Interviewer: The target is a Ricin B lectin domain-containing protein from Mortierellaceae, possibly one domain of it: MMEHFPHGEFFVALRESDLVLDVNGASDDVGADIILYTQKDGDNANQRWTWDNENKSLRNVQSGHVLSFHAVAALTPARQDRLFEDAKTQRFEYYDYTISTHADEDLVLGAPSKELGAVVALVPRDNDDWNQMWEIRKY

The starting nanobody, numbered sequentially along the chain, is: EVQLQASGGGLVQAGGSLRLSCAASRSLSDFLLTGWYRQAPGKQRELVASIMKKGKIYYPDSVKGRFAISRDNAENTVYLQMNSLKPEDTAVYYCNTAETVYVFFWGQGTQVTVSS

A model of the two together, with the target as the first chain:
Amino acid sequence: MMEHFPHGEFFVALRESDLVLDVNGASDDVGADIILYTQKDGDNANQRWTWDNENKSLRNVQSGHVLSFHAVAALTPARQDRLFEDAKTQRFEYYDYTISTHADEDLVLGAPSKELGAVVALVPRDNDDWNQMWEIRKY
Amino acid sequence: EVQLQASGGGLVQAGGSLRLSCAASRSLSDFLLTGWYRQAPGKQRELVASIMKKGKIYYPDSVKGRFAISRDNAENTVYLQMNSLKPEDTAVYYCNTAETVYVFFWGQGTQVTVSS
Repeated sequence: MMEHFPHGEFFVALRESDLVLDVNGASDDVGADIILYTQKDGDNANQRWTWDNENKSLRNVQSGHVLSFHAVAALTPARQDRLFEDAKTQRFEYYDYTISTHADEDLVLGAPSKELGAVVALVPRDNDDWNQMWEIRKY
Repeated sequence: EVQLQASGGGLVQAGGSLRLSCAASRSLSDFLLTGWYRQAPGKQRELVASIMKKGKIYYPDSVKGRFAISRDNAENTVYLQMNSLKPEDTAVYYCNTAETVYVFFWGQGTQVTVSS
């Protein structure tokens, strides 16, 4: 099974749920939290992402910022930020439902809490943990 | 709130071992994560090891294979076994817990000094 991010706009959904990556408050600001929220039917540009294959980055449709982590550590919260040329915590791979960082393949995108509005974070890779498994749903 | 008491630091020769302990005043099951950080003079605090509530462990490459985190939930205590110590491991070691991604509690540090 080979996975990759599709062309065009998509949602990043927590597997087996209606929750997707959402820029909190539909903010355009650097540093805004990336949360889990119910996929919206309209006015959802803050929940849509594109894949920048050159930079291996996930870019938010509304803000133009990229998914970002400020540290290579478990429980580092996900935020959006400007793209930096050297930032491995803004570069990802998608394989077997897992979104891992170029900074450390053993730190992956996860949901420490599935509560509505909870901030997603880096978590240690655990192939038995469904709360770090993501489906890509085309827009 | 939680109080965290780290102990077990000391002076050790390169190649030696130390075991750090961190006693928590609350059940470790209250927290998403428990971990160890270290800070050398003039450097930023860095992660050394973490253990998630469900037991999954993470180590950065700098200590992987040499350090081992463990916990005793009955004693509300987290341990860091440090083997094959190097002078660059010299630092103040801090234990921490995370209640959420934004709410962290920190213990007082314990000094580890590794001589050549």

Designer: All structures and binding outcomes here are computational predictions, and none has been measured.

Interviewer: The first round pairs I57Y in CDR2 with Y102F in CDR3. Ile57 grazes the target's Pro124, while Tyr102 hydrogen-bonds to its Asp33 and rests against Pro77 and Val119. What happens?

Designer: The modelled interface deteriorates, so the starting design stays. Tyr57 still only grazes Pro124, and Phe102 keeps just Val119. Losing the hydroxyl that reaches Asp33 may matter, though the mutations aren't separated.

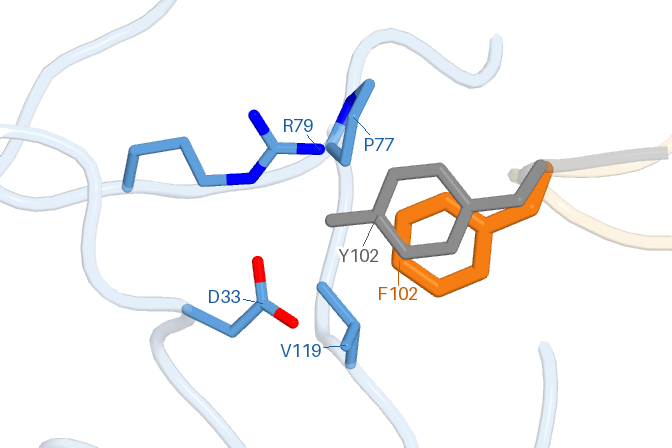
Y102F near the target's Asp33, Pro77 and Val119, with the old side chain gray, the new one orange and target residues blue. The close-ups each come from a single predicted structure, whose polar contacts are dashed; a bond that most other predictions lack is treated as absent in the text.

Interviewer: What about L33M in CDR1 with K56T in CDR2? Leu33 sits against the target's Ala74 and Leu75, and Lys56 against its Pro124 and Asp126.

Designer: The pair is predicted to boost binding and gives the best design so far. Both positions keep their partners, and Thr56 adds a hydrogen bond to Asp126. Its short, polar side chain may suit that spot, but flexible Met33 could also contribute.

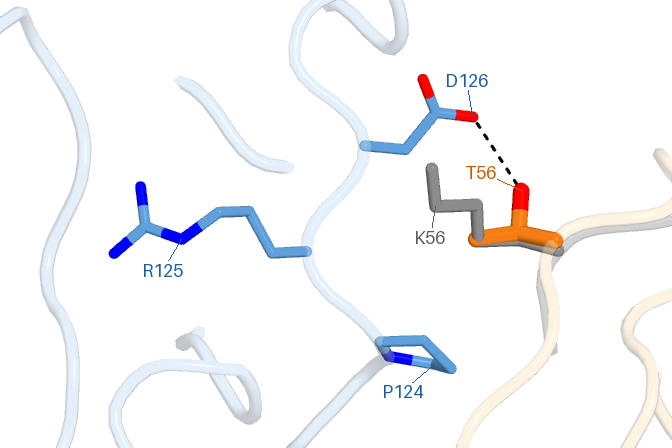
K56T beside the target's Pro124 and Asp126.

Interviewer: Building on that, A98L and Y102K change CDR3. Ala98 hardly reaches the target's Leu75, and Tyr102 contacts its Asp33 and Pro77.

Designer: This is expected to be a much weaker binder. Leu98 meets Leu75 and Lys102 forms a salt bridge with Asp33, but the Pro77 contact disappears. Charge pairing may be a poor substitute for the ring's packing, or Leu98 may crowd the loop.

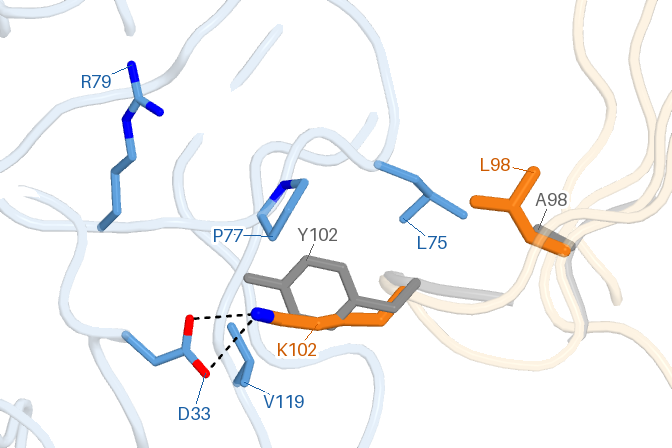
Y102K and A98L with the target's Asp33, Leu75 and Pro77.

Interviewer: And L32F alone, where the CDR1 leucine leans on the target's Leu75?

Designer: It is predicted to be harmful. Phe32 contacts the target's Pro112 instead, and the binder's Tyr58 loses touch with the target's Asp106. The larger ring may shift how the nanobody sits.

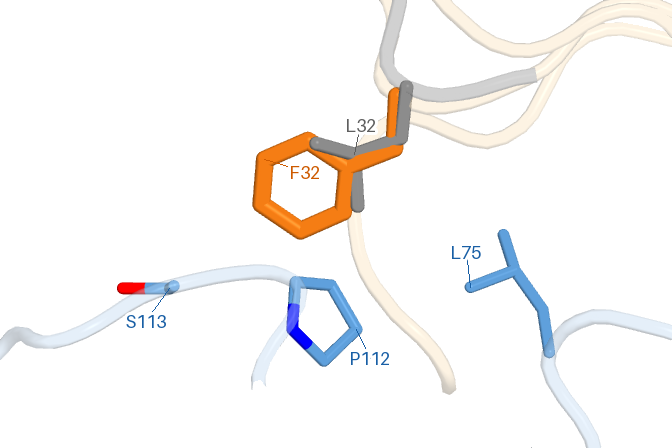
L32F near the target's Leu75 and Pro112.

Interviewer: Next door, M33W replaces the methionine lying against the target's Ala74 and Leu75. How does it fare?

Designer: The modelled interface deteriorates sharply. Trp33 keeps only Leu75, and the binder's framework Leu47 comes away from the target's Ala73 and Ala74. Tryptophan is probably too bulky to let these surfaces close together.

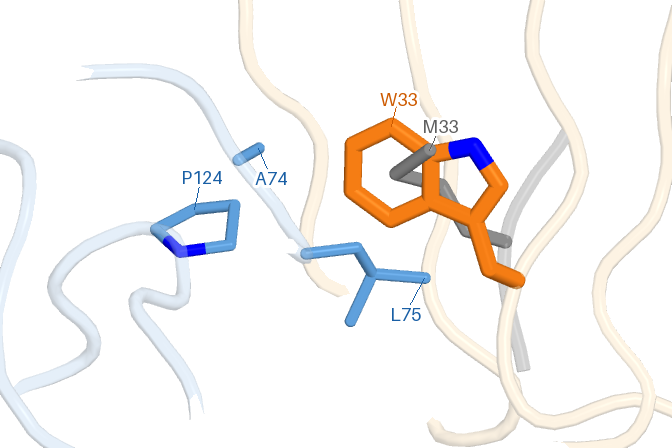
M33W beside the target's Ala74 and Leu75.

Interviewer: Take V101T with Y102L. In CDR3, Val101 touches the target's Pro77 and Val119, and Tyr102 its Asp33 and Pro77.

Designer: Together they are predicted to be harmless, but bring no gain and aren't kept. Thr101 has no stable contact, while Leu102 spreads across the target's Leu75, Pro77, Pro112, Val119 and Ala121. That nonpolar packing may offset the losses, so the hydrogen bond to Asp33 looks replaceable.

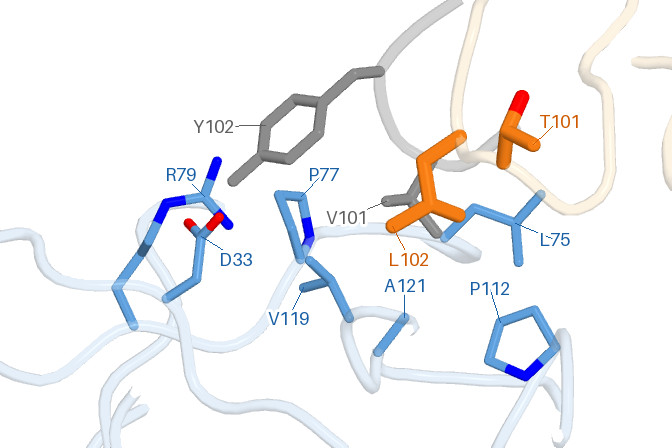
Y102L and V101T near the target's Leu75, Pro77, Pro112, Val119 and Ala121.

Interviewer: What of M33L with T56V? Met33 covers the target's Ala74 and Leu75, while Thr56 touches its Pro124 and hydrogen-bonds to Asp126.

Designer: They are predicted to diminish binding greatly. The packing partners remain, but valine, though shaped like threonine, has no hydroxyl for Asp126. The binder's Lys54 also loses its salt bridge to the target's Asp129. I suspect those polar losses, without excluding Leu33.

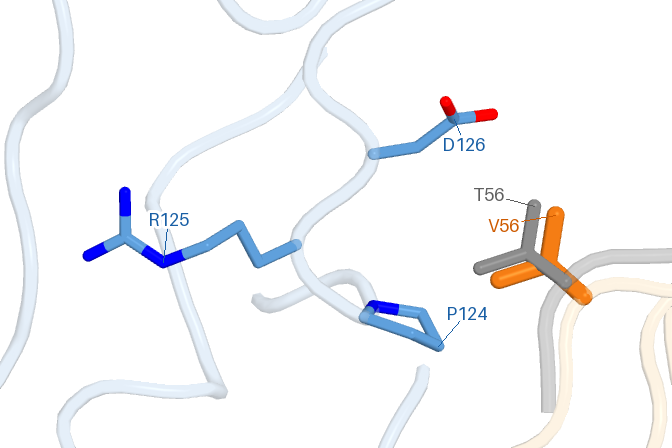
T56V next to the target's Pro124 and Asp126.

Interviewer: Then come Y58L and Y102F. Tyr58 in CDR2 hydrogen-bonds to the target's Asp104 and touches Asp106, Leu107 and Pro124. Tyr102 bonds to the target's Asp33.

Designer: I expect a far weaker binder from the predictions. Leu58 retains Leu107 and Pro124, and Phe102 lies against Pro77 and Val119. Neither side chain can hydrogen-bond, and losing both links to the aspartates is a plausible cause.

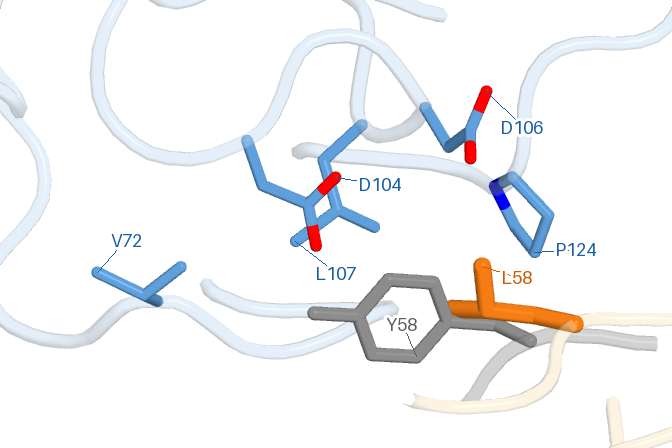
Y58L with the target's Asp104, Asp106, Leu107 and Pro124.

Interviewer: How about V103T, at a CDR3 valine with no lasting target contact?

Designer: The modelled interface is about as good as before, and the mutation isn't retained. Thr103 makes no lasting contact either, which probably explains the tolerance. Neighbouring Tyr102 gains a hydrogen bond to the target's Arg79, without evident benefit.

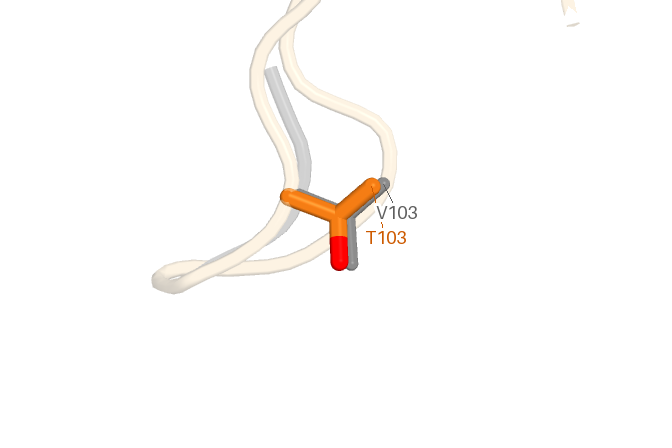
V103T, with no target residue close enough to be drawn.

Interviewer: Now I57L and Y58P. Ile57 skims the target's Pro124, and Tyr58 spans its Asp104, Asp106, Leu107 and Pro124.

Designer: That combination is predicted to be very harmful. Leu57 settles against Pro124, but Pro58 holds nothing, and the binder's Met33 and Leu47 both leave the target's Ala74. Proline removes the aromatic ring and may distort the CDR2 backbone too.

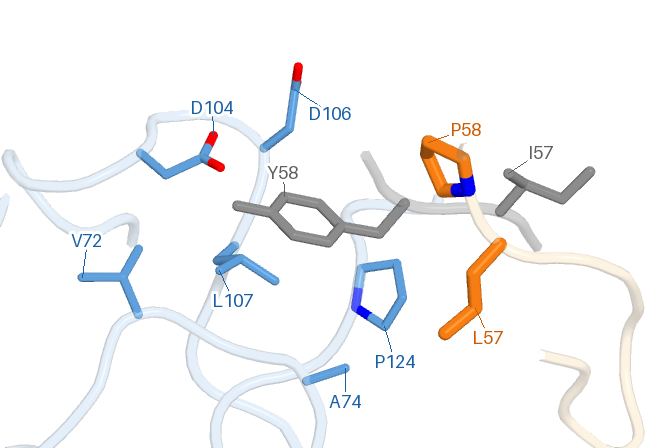
Y58P and I57L near the target's Asp104, Leu107 and Pro124.

Interviewer: What do T56N and Y102D do? The old residues hydrogen-bond to the target's Asp126 and Asp33, respectively.

Designer: Predicted binding falls steeply. Asn56 still touches Asp126 but bonds to the backbone of the target's Pro124 instead. Asp102 finds no steady partner, perhaps because Asp33 repels its negative charge.

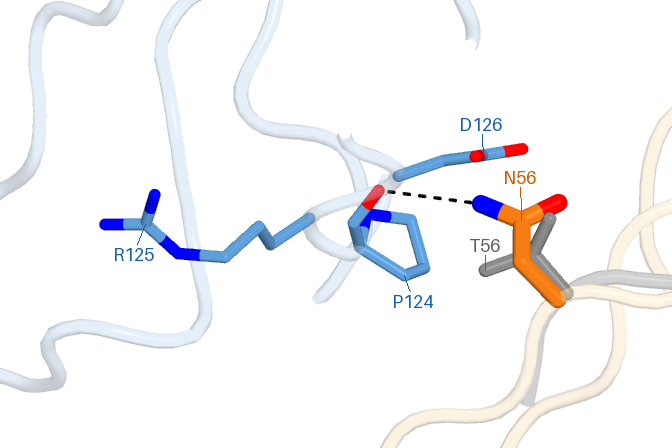
T56N beside the target's Pro124 and Asp126.

Interviewer: And T56I with Y102P, replacing those same partners of Asp126 and Asp33?

Designer: The modelled interface deteriorates. Ile56 touches the target's Pro124 and Asp126, and Pro102 its Pro77, but both hydrogen bonds go, as does the salt bridge from the binder's Lys54. Extra packing by the binder's Met52 and Val101 apparently doesn't compensate.

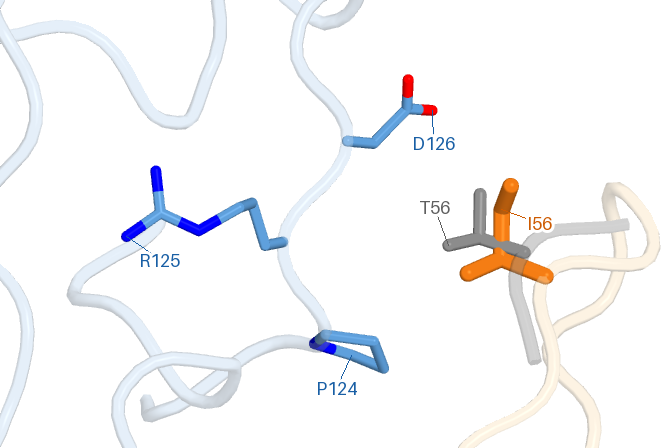
T56I against the target's Pro124 and Asp126.

Interviewer: Consider L32M and M52K. Leu32 rests on the target's Leu75, and Met52 in CDR2 on its Pro124.

Designer: This design is expected to bind far more weakly. No reliable bound arrangement emerges, so there are no contacts to explain it. A charge against nonpolar Pro124 could be costly, but that is conjecture.

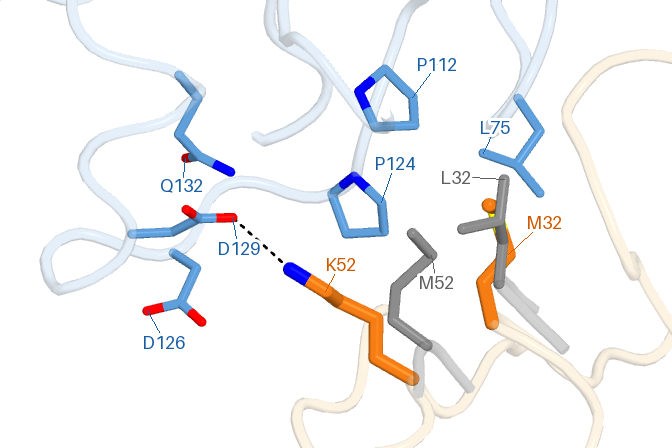
M52K and L32M with the target's Leu75 and Pro124.

Interviewer: What about M33L with Y102S? Met33 contacts the target's Ala74 and Leu75, and Tyr102 its Asp33 and Pro77.

Designer: They are predicted to diminish binding. Leu33 keeps both partners, though the binder's Leu47 loses Ala74, and Ser102 makes no steady contact. Serine has a hydroxyl but probably lacks the reach to use it.

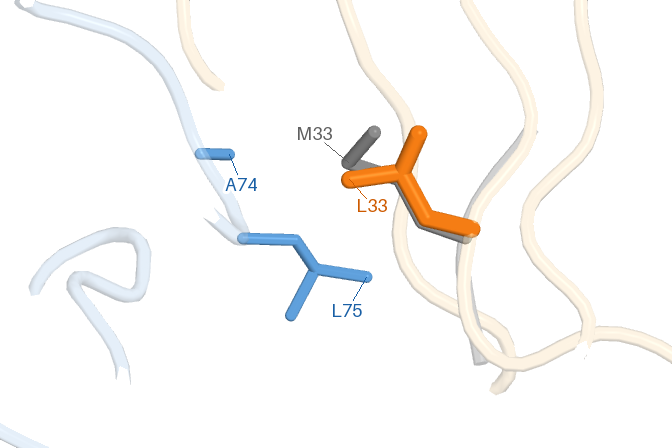
M33L beside the target's Ala74 and Leu75.

Interviewer: Next are T56R and Y58F, at the residues that hydrogen-bond to the target's Asp126 and Asp104, respectively.

Designer: The pair is predicted to be harmful. Arg56 forms a salt bridge with Asp126, and Phe58 packs against the target's Ala74, Asp104, Leu107 and Pro124 without a hydrogen bond. That missing bond, or arginine's length, may outweigh the charge pairing.

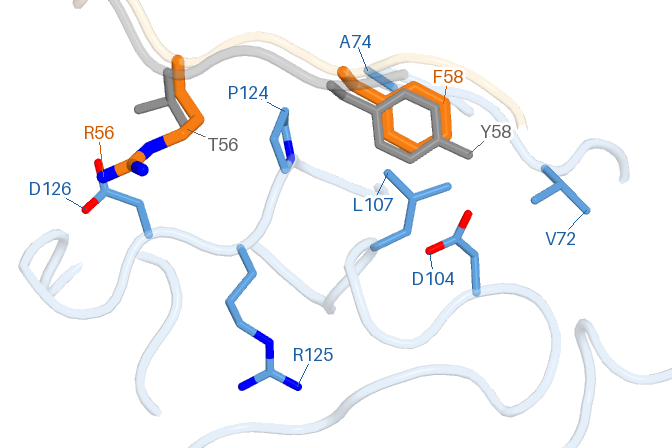
Y58F and T56R near the target's Asp104, Leu107, Pro124 and Asp126.

Interviewer: And Y58W by itself? The tyrosine bonds to the target's Asp104 and touches Asp106, Leu107 and Pro124.

Designer: The modelled interface improves, making this the best design so far. Trp58 gives up Asp106 but keeps Leu107 and Pro124 and adds the target's Val72 and Ala73. It still hydrogen-bonds to Asp104, which its ring NH allows. Broader nonpolar coverage with that bond preserved is the likely advantage.

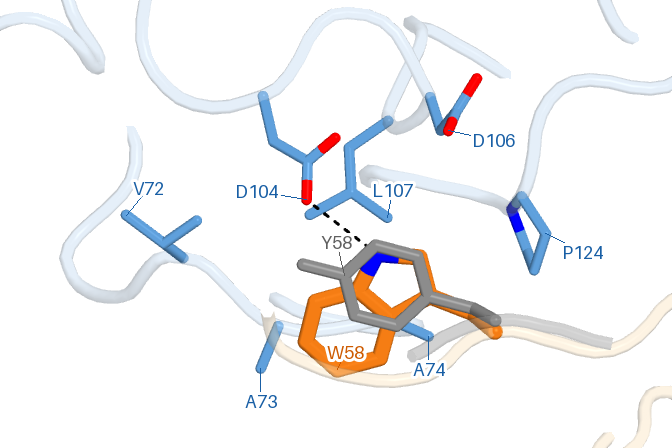
Y58W among the target's Val72, Ala73, Asp104, Leu107 and Pro124.

Interviewer: On that background come K54R in CDR2 and F104H in CDR3. Lys54 forms a salt bridge with the target's Asp129, and Phe104 just brushes its Leu75.

Designer: This is expected to be a stronger binder, and both mutations stay. Arg54 forms a salt bridge with the target's Asp126, hydrogen-bonds to the Asp128 backbone and lies against Asp129. His104 still only brushes Leu75. Arginine's branched, charged tip plausibly suits this acidic loop, although its effect isn't isolated.

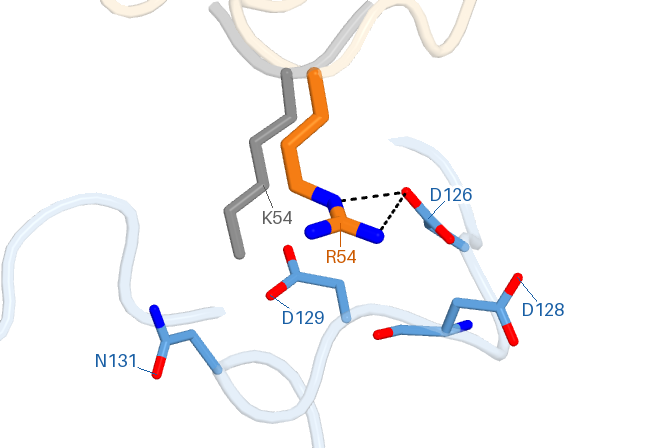
K54R beside the target's Asp126, Asp128 and Asp129.

Interviewer: Which design is best overall?

Designer: The one carrying L33M, K54R, K56T, Y58W and F104H. It has a confidently modelled interface and is predicted to bind far better than the start.

Its sequence is: EVQLQASGGGLVQAGGSLRLSCAASRSLSDFLMTGWYRQAPGKQRELVASIMKRGTIWYPDSVKGRFAISRDNAENTVYLQMNSLKPEDTAVYYCNTAETVYVHFWGQGTQVTVSS

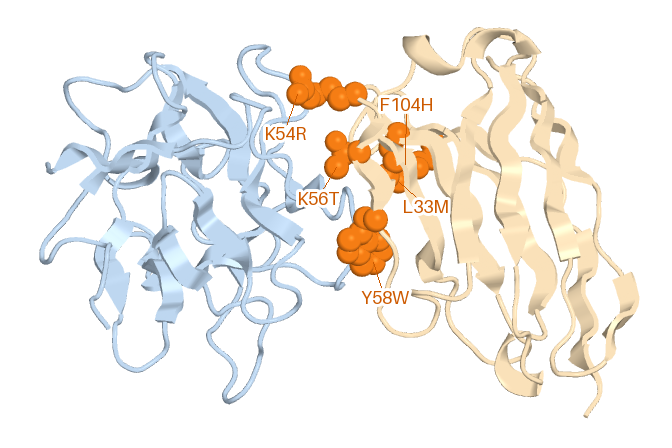
The final complex, with the target pale blue, the binder pale orange and side chains that differ from the start as orange spheres.

Interviewer: So what does this target want from a binder?

Designer: The predictions favor nonpolar packing bordered by hydrogen-bond donors facing the target's aspartates. The clearest preference is tryptophan at binder position 58, covering the target's Val72 to Ala74, Leu107 and Pro124 while bonding to Asp104. The binder's Arg54 and Thr56 serve the acidic loop around Asp126, though both arrive alongside other mutations.

Moderately sized nonpolar residues, the binder's Leu32, Met33, Leu47, Met52 and Val101, cover the target's Ala73 to Pro77, Pro112 and Pro124. Binder position 102 favors tyrosine reaching the target's Asp33 and Arg79, with leucine tolerated alongside Thr101.

On the binder, the predictions argue against bulky aromatics at 32 and 33. With less certainty, since those mutations come in pairs, they also disfavor losing the donor at 58, replacing Thr56, lysine at 52, and small or charged residues at 102. A new salt bridge alone doesn't guarantee better predicted binding.